User: How does a small helical binder grip a surface where acidic side chains lie among leucines and phenylalanines? The target is a DUF7693 domain-containing protein from Burkholderiales.

Target sequence: MAGHLAAAEAAALIRELLAGTRALRRAGTGRPLVSVAVGEWAVEAGDATLVFFVDSASIDHVARIRLSDGREAGFADWLSRDGRNPLEFLDDGELVELEQRLHEL

Starting binder: NIVEEFEELKEYLLEKAKGSAKAKLIAKMYYRFFSAAIASGDYEEAEEYYQFFKERAEEVLAKN

Co-folded model of the target and the binder:
């Protein structure tokens, strides 16, 4: 029953945000990214929940993702199963754009 | 020691790949988990994070 959410699938979801084909919104009680010194910071990516770990108002890694179909994965799952965090699939330009878009929320 | 090795590689990577968002990402992320493992005394886990970091640093450096 459990659906595996691969790091590459998570990266593809993030690329949809960059392409504008998946809506990106701050989570309901969320604070602006600039206000986060260290900790988790969540956004809504369409109907999925995407949680980042942030340090000094900058994205450190993807902590976990939960899809509306019930699939969920986190940092430890991605390292043990896929050997990489989803952000590692993005190139330099995509990483810069992602952080810029997240700061605009 | 492994902490010194990690830190030397991290500084080398950040200097050689100056300006790379990817280099900054992997240096920051793997050092965080490496440091946490060291602090908790889990040296096997720390070694795993160091090996991941080495592999990723080599990939970034190969691209220049």
């Amino acid at each position: 029953m459990a659906g595996h959410l691969a790091a590459a699938e998570a990266a593809a979801l993030i690329r949809e945000l960059l392409a504008g084909t998946r809506a990106l919104r701050r989570a309901g009680t969320g604070r602006p990214l600039v206000s986060v010194a260290v900790g988790e910071w969540a956004v809504e990516a369409g109907d999925a929940t995407l949680v980042f770990f942030v340090d000094s108002a900058s994205i450190d890694h993807v902590a976990r993702i939960r899809l509306s179909d019930g699939r969920e994965a986190g940092f430890a799952d991605w390292l043990s199963r896929d050997g990489r965090n989803p952000l590692e699939f993005l190139d330099d330009g995509e990483l810069v754009e992602l952080e810029q878009r997240l700061h605009e929320l | 020691n492994i902490v010194e090795e990690f830190e030397e590689l991290k500084e080398y990577l950040l200097e050689k790949a100056k300006g790379s968002a990817k280099a900054k990402l992997i240096a920051k992320m793997y050092y965080r988990f490496f440091s946490a493992a060291i602090a908790s005394g889990d040296y096997e886990e720390a070694e795993e994070y160091y090996q991941f970091f080495k592999e990723r640093a080599e990939e970034v450096l190969a691209k220049n």

Reply: It has to cover the greasy patches while giving polar partners to any carboxylates it shields from water. Here its second helix makes most of the contacts, helped by the preceding loop and the third helix. All structures and outcomes are computed, not measured. Each trial mutates the binder and is compared with the working design, the best so far.

User: Binder Y49, in the third helix, rests against target F75 and L79. Will Y49F let the binder engage more strongly?

Reply: No, about as strongly, by prediction. Phenylalanine touches the same residues, so the hydroxyl appears dispensable. The starting binder remains the working design.

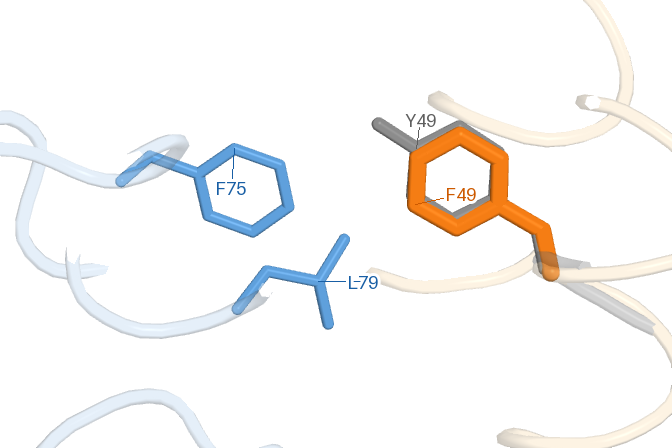
Y49F beside target F75 and L79, with the old side chain gray, the new one orange and target residues blue. The close-ups each come from a single predicted structure, whose polar contacts are dashed; the text goes by what most predictions agree on, which may be fewer bonds.

User: Binder L25, in the second helix, sits against target L87 and L95. Does L25R leave affinity intact?

Reply: No, predicted affinity drops sharply, and no reliable bound arrangement emerges. A long, charged side chain probably suits this nonpolar patch poorly.

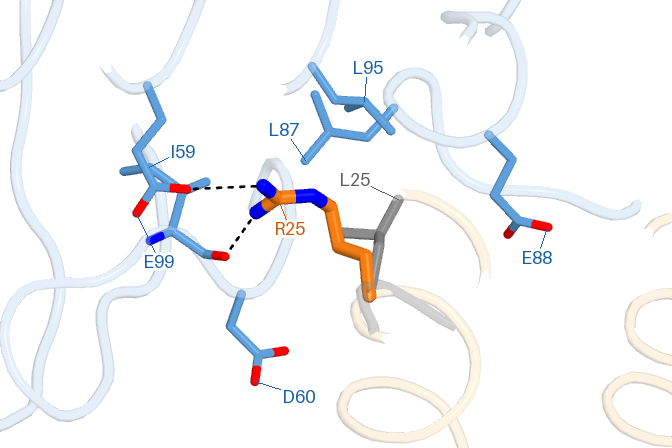
L25R near target D60, L87, E88 and L95.

User: Farther along that helix, F33 touches target H61 and F75. Might F33V be expected to bind more poorly?

Reply: No; predicted binding is similar. Valine loses target H61 but still reaches F75, suggesting that a smaller hydrophobic group suffices. The working design keeps F33.

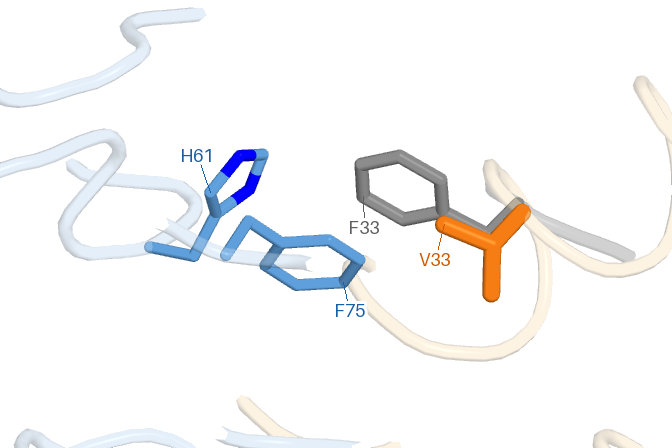
F33V beside target H61 and F75.

User: Binder R32, also in the second helix, lies against target F53 and forms salt bridges with D55 and D60. Will L25D/R32D, which changes the leucine contact too, strengthen engagement?

Reply: No, modelled binding is far weaker, with no dependable pose. Aspartate could be repelled by the target's acids at position 32 and costly to bury at 25, but this trial cannot apportion the damage.

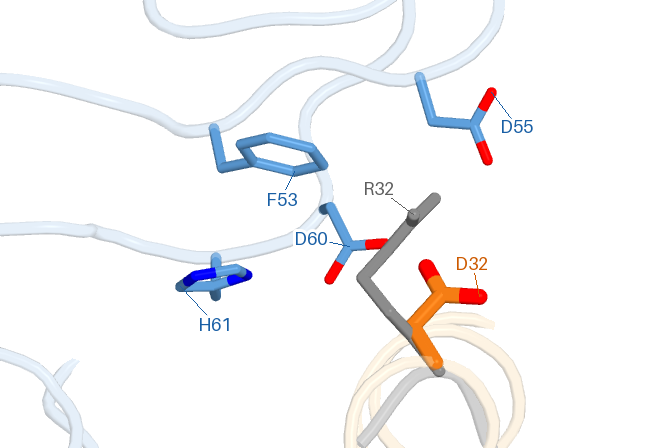
R32D near target F53, D55, D60 and H61.

User: Binder loop residue S20 hydrogen-bonds to target D92. In the second helix, M29 touches target H61, F75, N85 and E88, sharing H61 and F75 with binder F33. Does S20H/M29S/F33I preserve affinity?

Reply: No, computed affinity drops. Histidine retains the bond to target D92, serine touches only F75, and isoleucine meets F75, A76 and L79. Losing methionine's reach is a plausible cause, though no mutation is isolated.

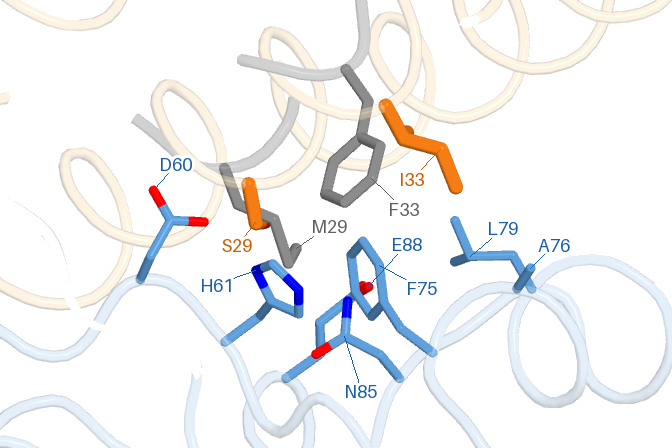
M29S/F33I near target H61, F75, A76, L79, N85 and E88.

User: Might R32P, replacing the arginine that bridges target D55 and D60, bind more poorly?

Reply: Yes, poorer binding is expected. Proline makes no lasting contact with the target. The missing salt bridges probably matter, and proline may also strain the helix.

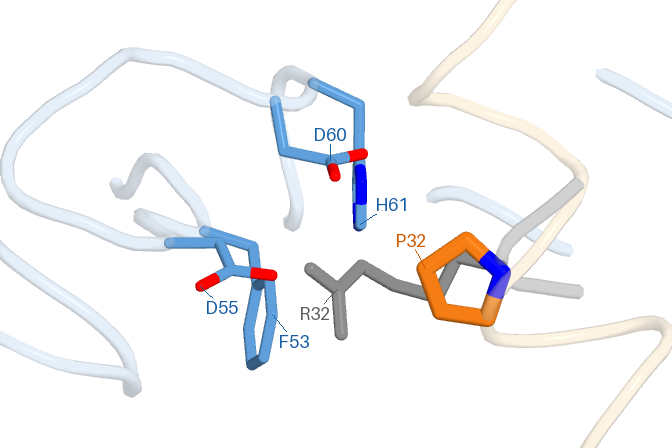
R32P near target F53, D55, D60 and H61.

User: Binder E11, in the first helix, has no persistent target contact. Will E11K strengthen engagement?

Reply: No, predicted strength is about the same. Lysine finds no partner either, so the added positive charge seems too remote to help. The working design is unchanged.

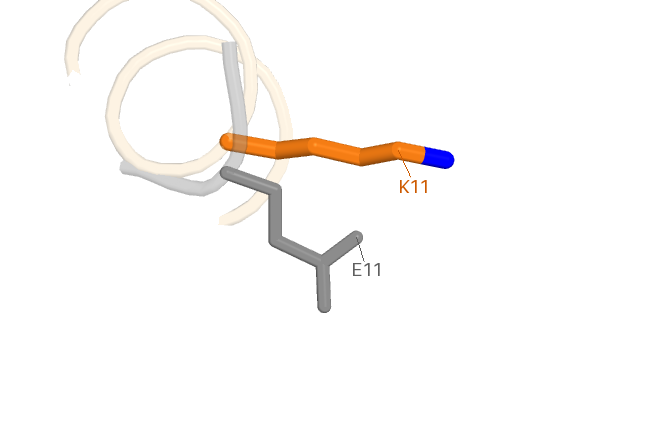
E11K, with no target residue close enough to draw.

User: Does L25F, putting a ring where leucine meets target L87 and L95, leave affinity intact?

Reply: No, modelled affinity falls. The ring touches target D60, L87 and E88, while both this position and binder A21 lose target L95. Shape apparently matters as well as hydrophobicity.

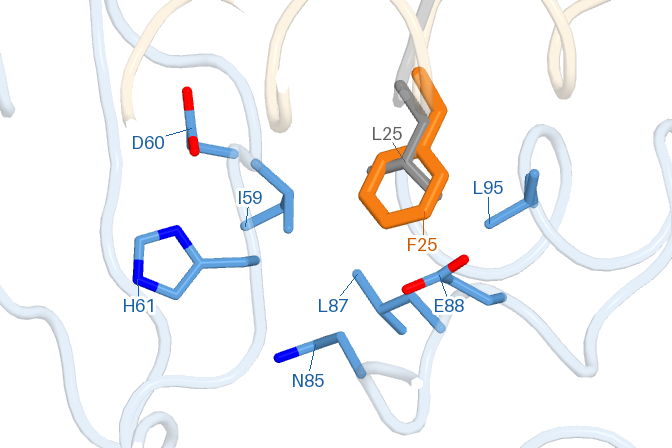
L25F near target D60, L87, E88 and L95.

User: In the second helix, K22 hydrogen-bonds to the target backbone at E88 and L90 and leans on E88 and L95. Binder Y30 touches target L79 and hydrogen-bonds to E88. Might K22M/Y30H bind more poorly?

Reply: Yes, weaker binding is expected. Methionine keeps the packing and a main-chain bond to target D92, but cannot donate lysine's side-chain hydrogen bonds. Histidine only grazes target E88. Either loss could be responsible.

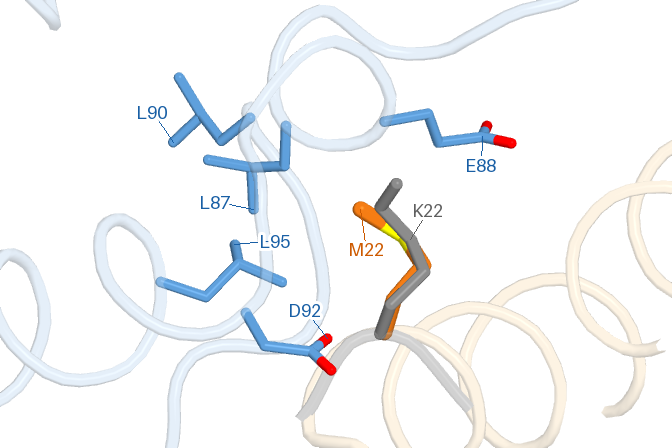
K22M near target E88, L90, D92 and L95.

User: Binder K28, in the second helix, lies against target D55 and D60 and hydrogen-bonds to the D55 backbone. Will K28R let the binder engage more strongly?

Reply: Yes, more strongly, by prediction. Arginine keeps that hydrogen bond and adds a salt bridge to target D60. Its broad guanidinium group probably spans these partners better than lysine's amine. This becomes the working design.

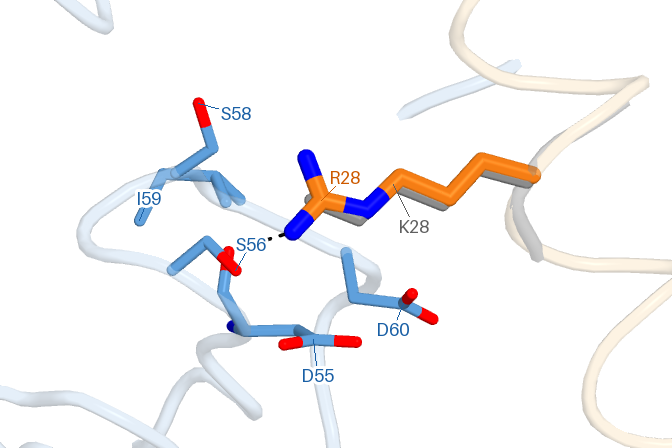
K28R near target D55, S58 and D60.

User: With R28 in place, binder F33 still touches target H61 and F75. Does F33V preserve affinity here?

Reply: Yes, predicted affinity is essentially intact. Valine again holds target F75 and gives up H61, so the ring seems optional in both backgrounds. The mutation is not carried forward.

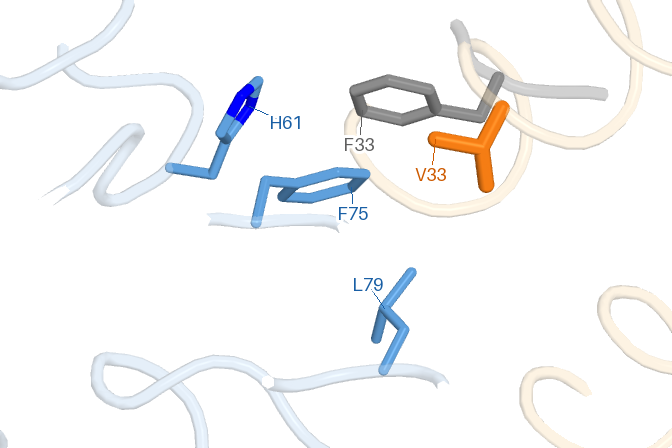
F33V near target H61, F75 and L79.

User: Binder loop residue K18 has no regular target partner. R56, in the third helix, forms a salt bridge with target E88, hydrogen-bonds to the G83 backbone and lies against R84. Might K18P/R56M bind more poorly?

Reply: No; it is predicted to bind better and becomes the working design. Methionine rests on target R84 and E88, while proline makes no stable contact. The old arginine's polar bonds disappear, as does the bridge from binder R28 to target D60. Relieving repulsion with target R84, stiffening the loop, or both may outweigh those losses.

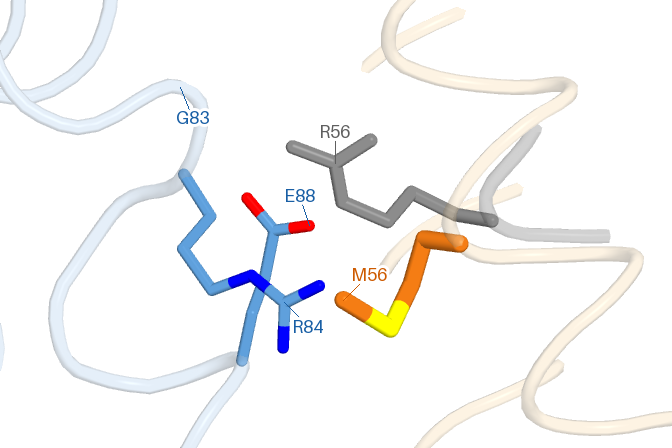
R56M beside target G83, R84 and E88.

User: Binder A17, in the same loop, makes no sustained target contact. Will A17V strengthen engagement?

Reply: No, computed binding is far weaker. Valine has no target partner either, and the contacts gained elsewhere do not explain the drop. Perhaps the loop cannot accommodate a branched side chain.

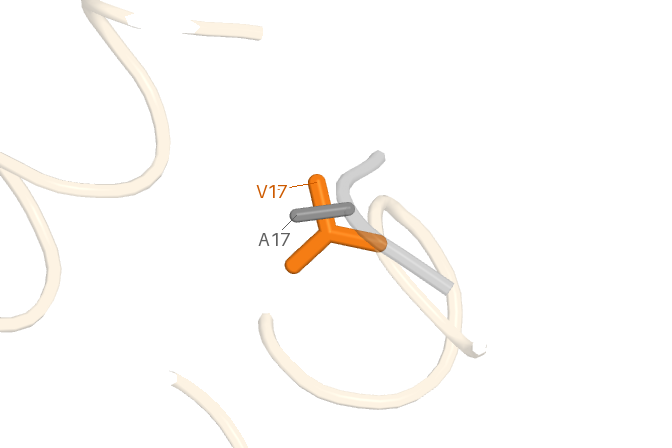
A17V, with no target residue close enough to draw.

User: Binder L25 now touches target D60 as well as L87 and L95. Does L25Y leave affinity intact?

Reply: No, predicted affinity drops steeply. Tyrosine keeps target L87 and hydrogen-bonds to N85 and the D60 backbone. As with phenylalanine, though, this position and binder A21 lose target L95. New hydrogen bonds apparently cannot replace leucine's fit.

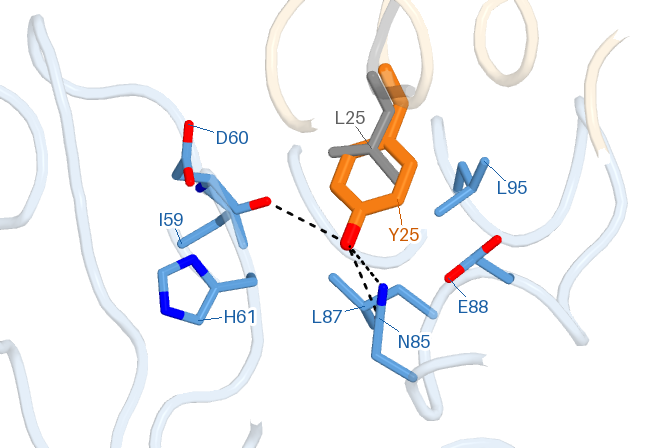
L25Y near target D60, N85, L87 and L95.

User: Binder S20 bonds to target D92, and binder K22 to the target backbone at E88 and L90. Binder R32 now touches target F53 and pairs with D60. Might S20Y/K22V/R32V bind more poorly?

Reply: Yes, much poorer binding is expected, and the binder cannot be placed with confidence. Valines cannot supply the polar bonds of lysine and arginine, and tyrosine may crowd the loop, but their separate effects are unknown.

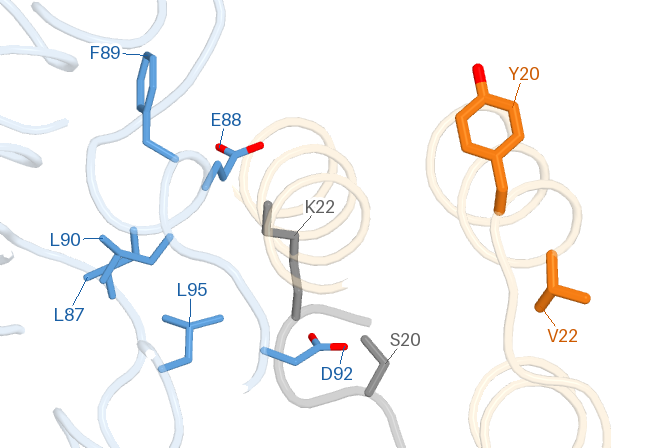
S20Y/K22V laid onto the earlier design's pose, near target E88, L90, D92 and L95.

User: Binder E8, in the first helix, and F34 and A36, in the second, all lack steady target contacts. Will E8R/F34I/A36E let the binder engage more strongly?

Reply: Yes, modelled binding is stronger, and these mutations are kept. None contacts the target consistently. Elsewhere, binder R28 regains its bridge to target D60, and binder M29 shifts from target D60 and F75 to N85 and E88. The helix may sit slightly differently, but no single mutation can take the credit.

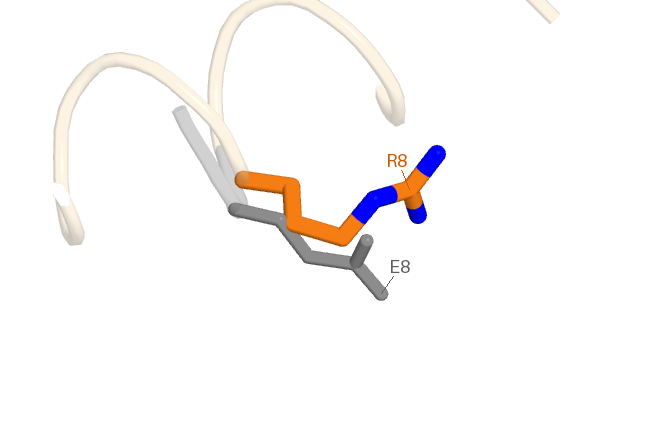
E8R, with no target residue close enough to draw.

User: Which design is best overall?

Reply: The one carrying E8R/K18P/K28R/F34I/A36E/R56M. It is predicted to bind far better than the start, with a confidently modelled interface.

Final binder: NIVEEFERLKEYLLEKAPGSAKAKLIARMYYRFISEAIASGDYEEAEEYYQFFKEMAEEVLAKN

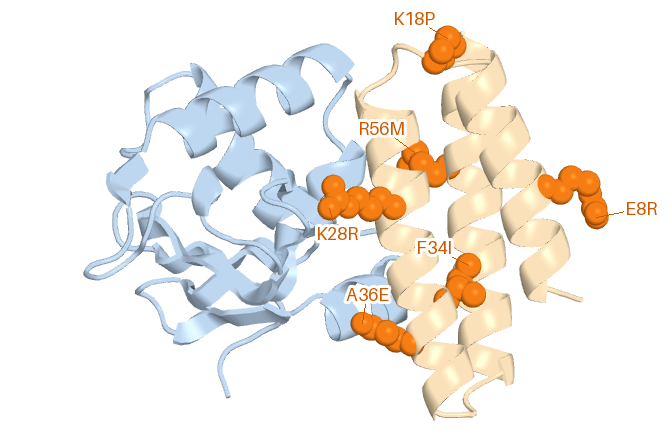
The final complex, with the target pale blue, the binder pale orange and side chains that differ from the start as orange spheres.

User: What does this target want from a binder?

Reply: The predictions favor a helix with a closely fitted hydrophobic contact flanked by basic side chains. Binder position 25 prefers leucine against target L87 and L95, while arginines at 28 and 32 pair with target D55 and D60.

Less certainly, since the evidence comes from combined mutations, they favor lysine at binder position 22 for the target backbone, tyrosine at 30 for target E88, a long methionine at 29, and a neutral side chain at 56 beside target R84. Serine at 20 and the adjoining binder backbone supply hydrogen bonds to target D92. Binder positions 33 and 49 tolerate the smaller hydrophobic replacements valine and phenylalanine, respectively.

The predictions argue against charged or aromatic residues at binder position 25, giving up arginine at 32, and replacing alanine with valine at 17, even though that loop position has no steady contact with the target.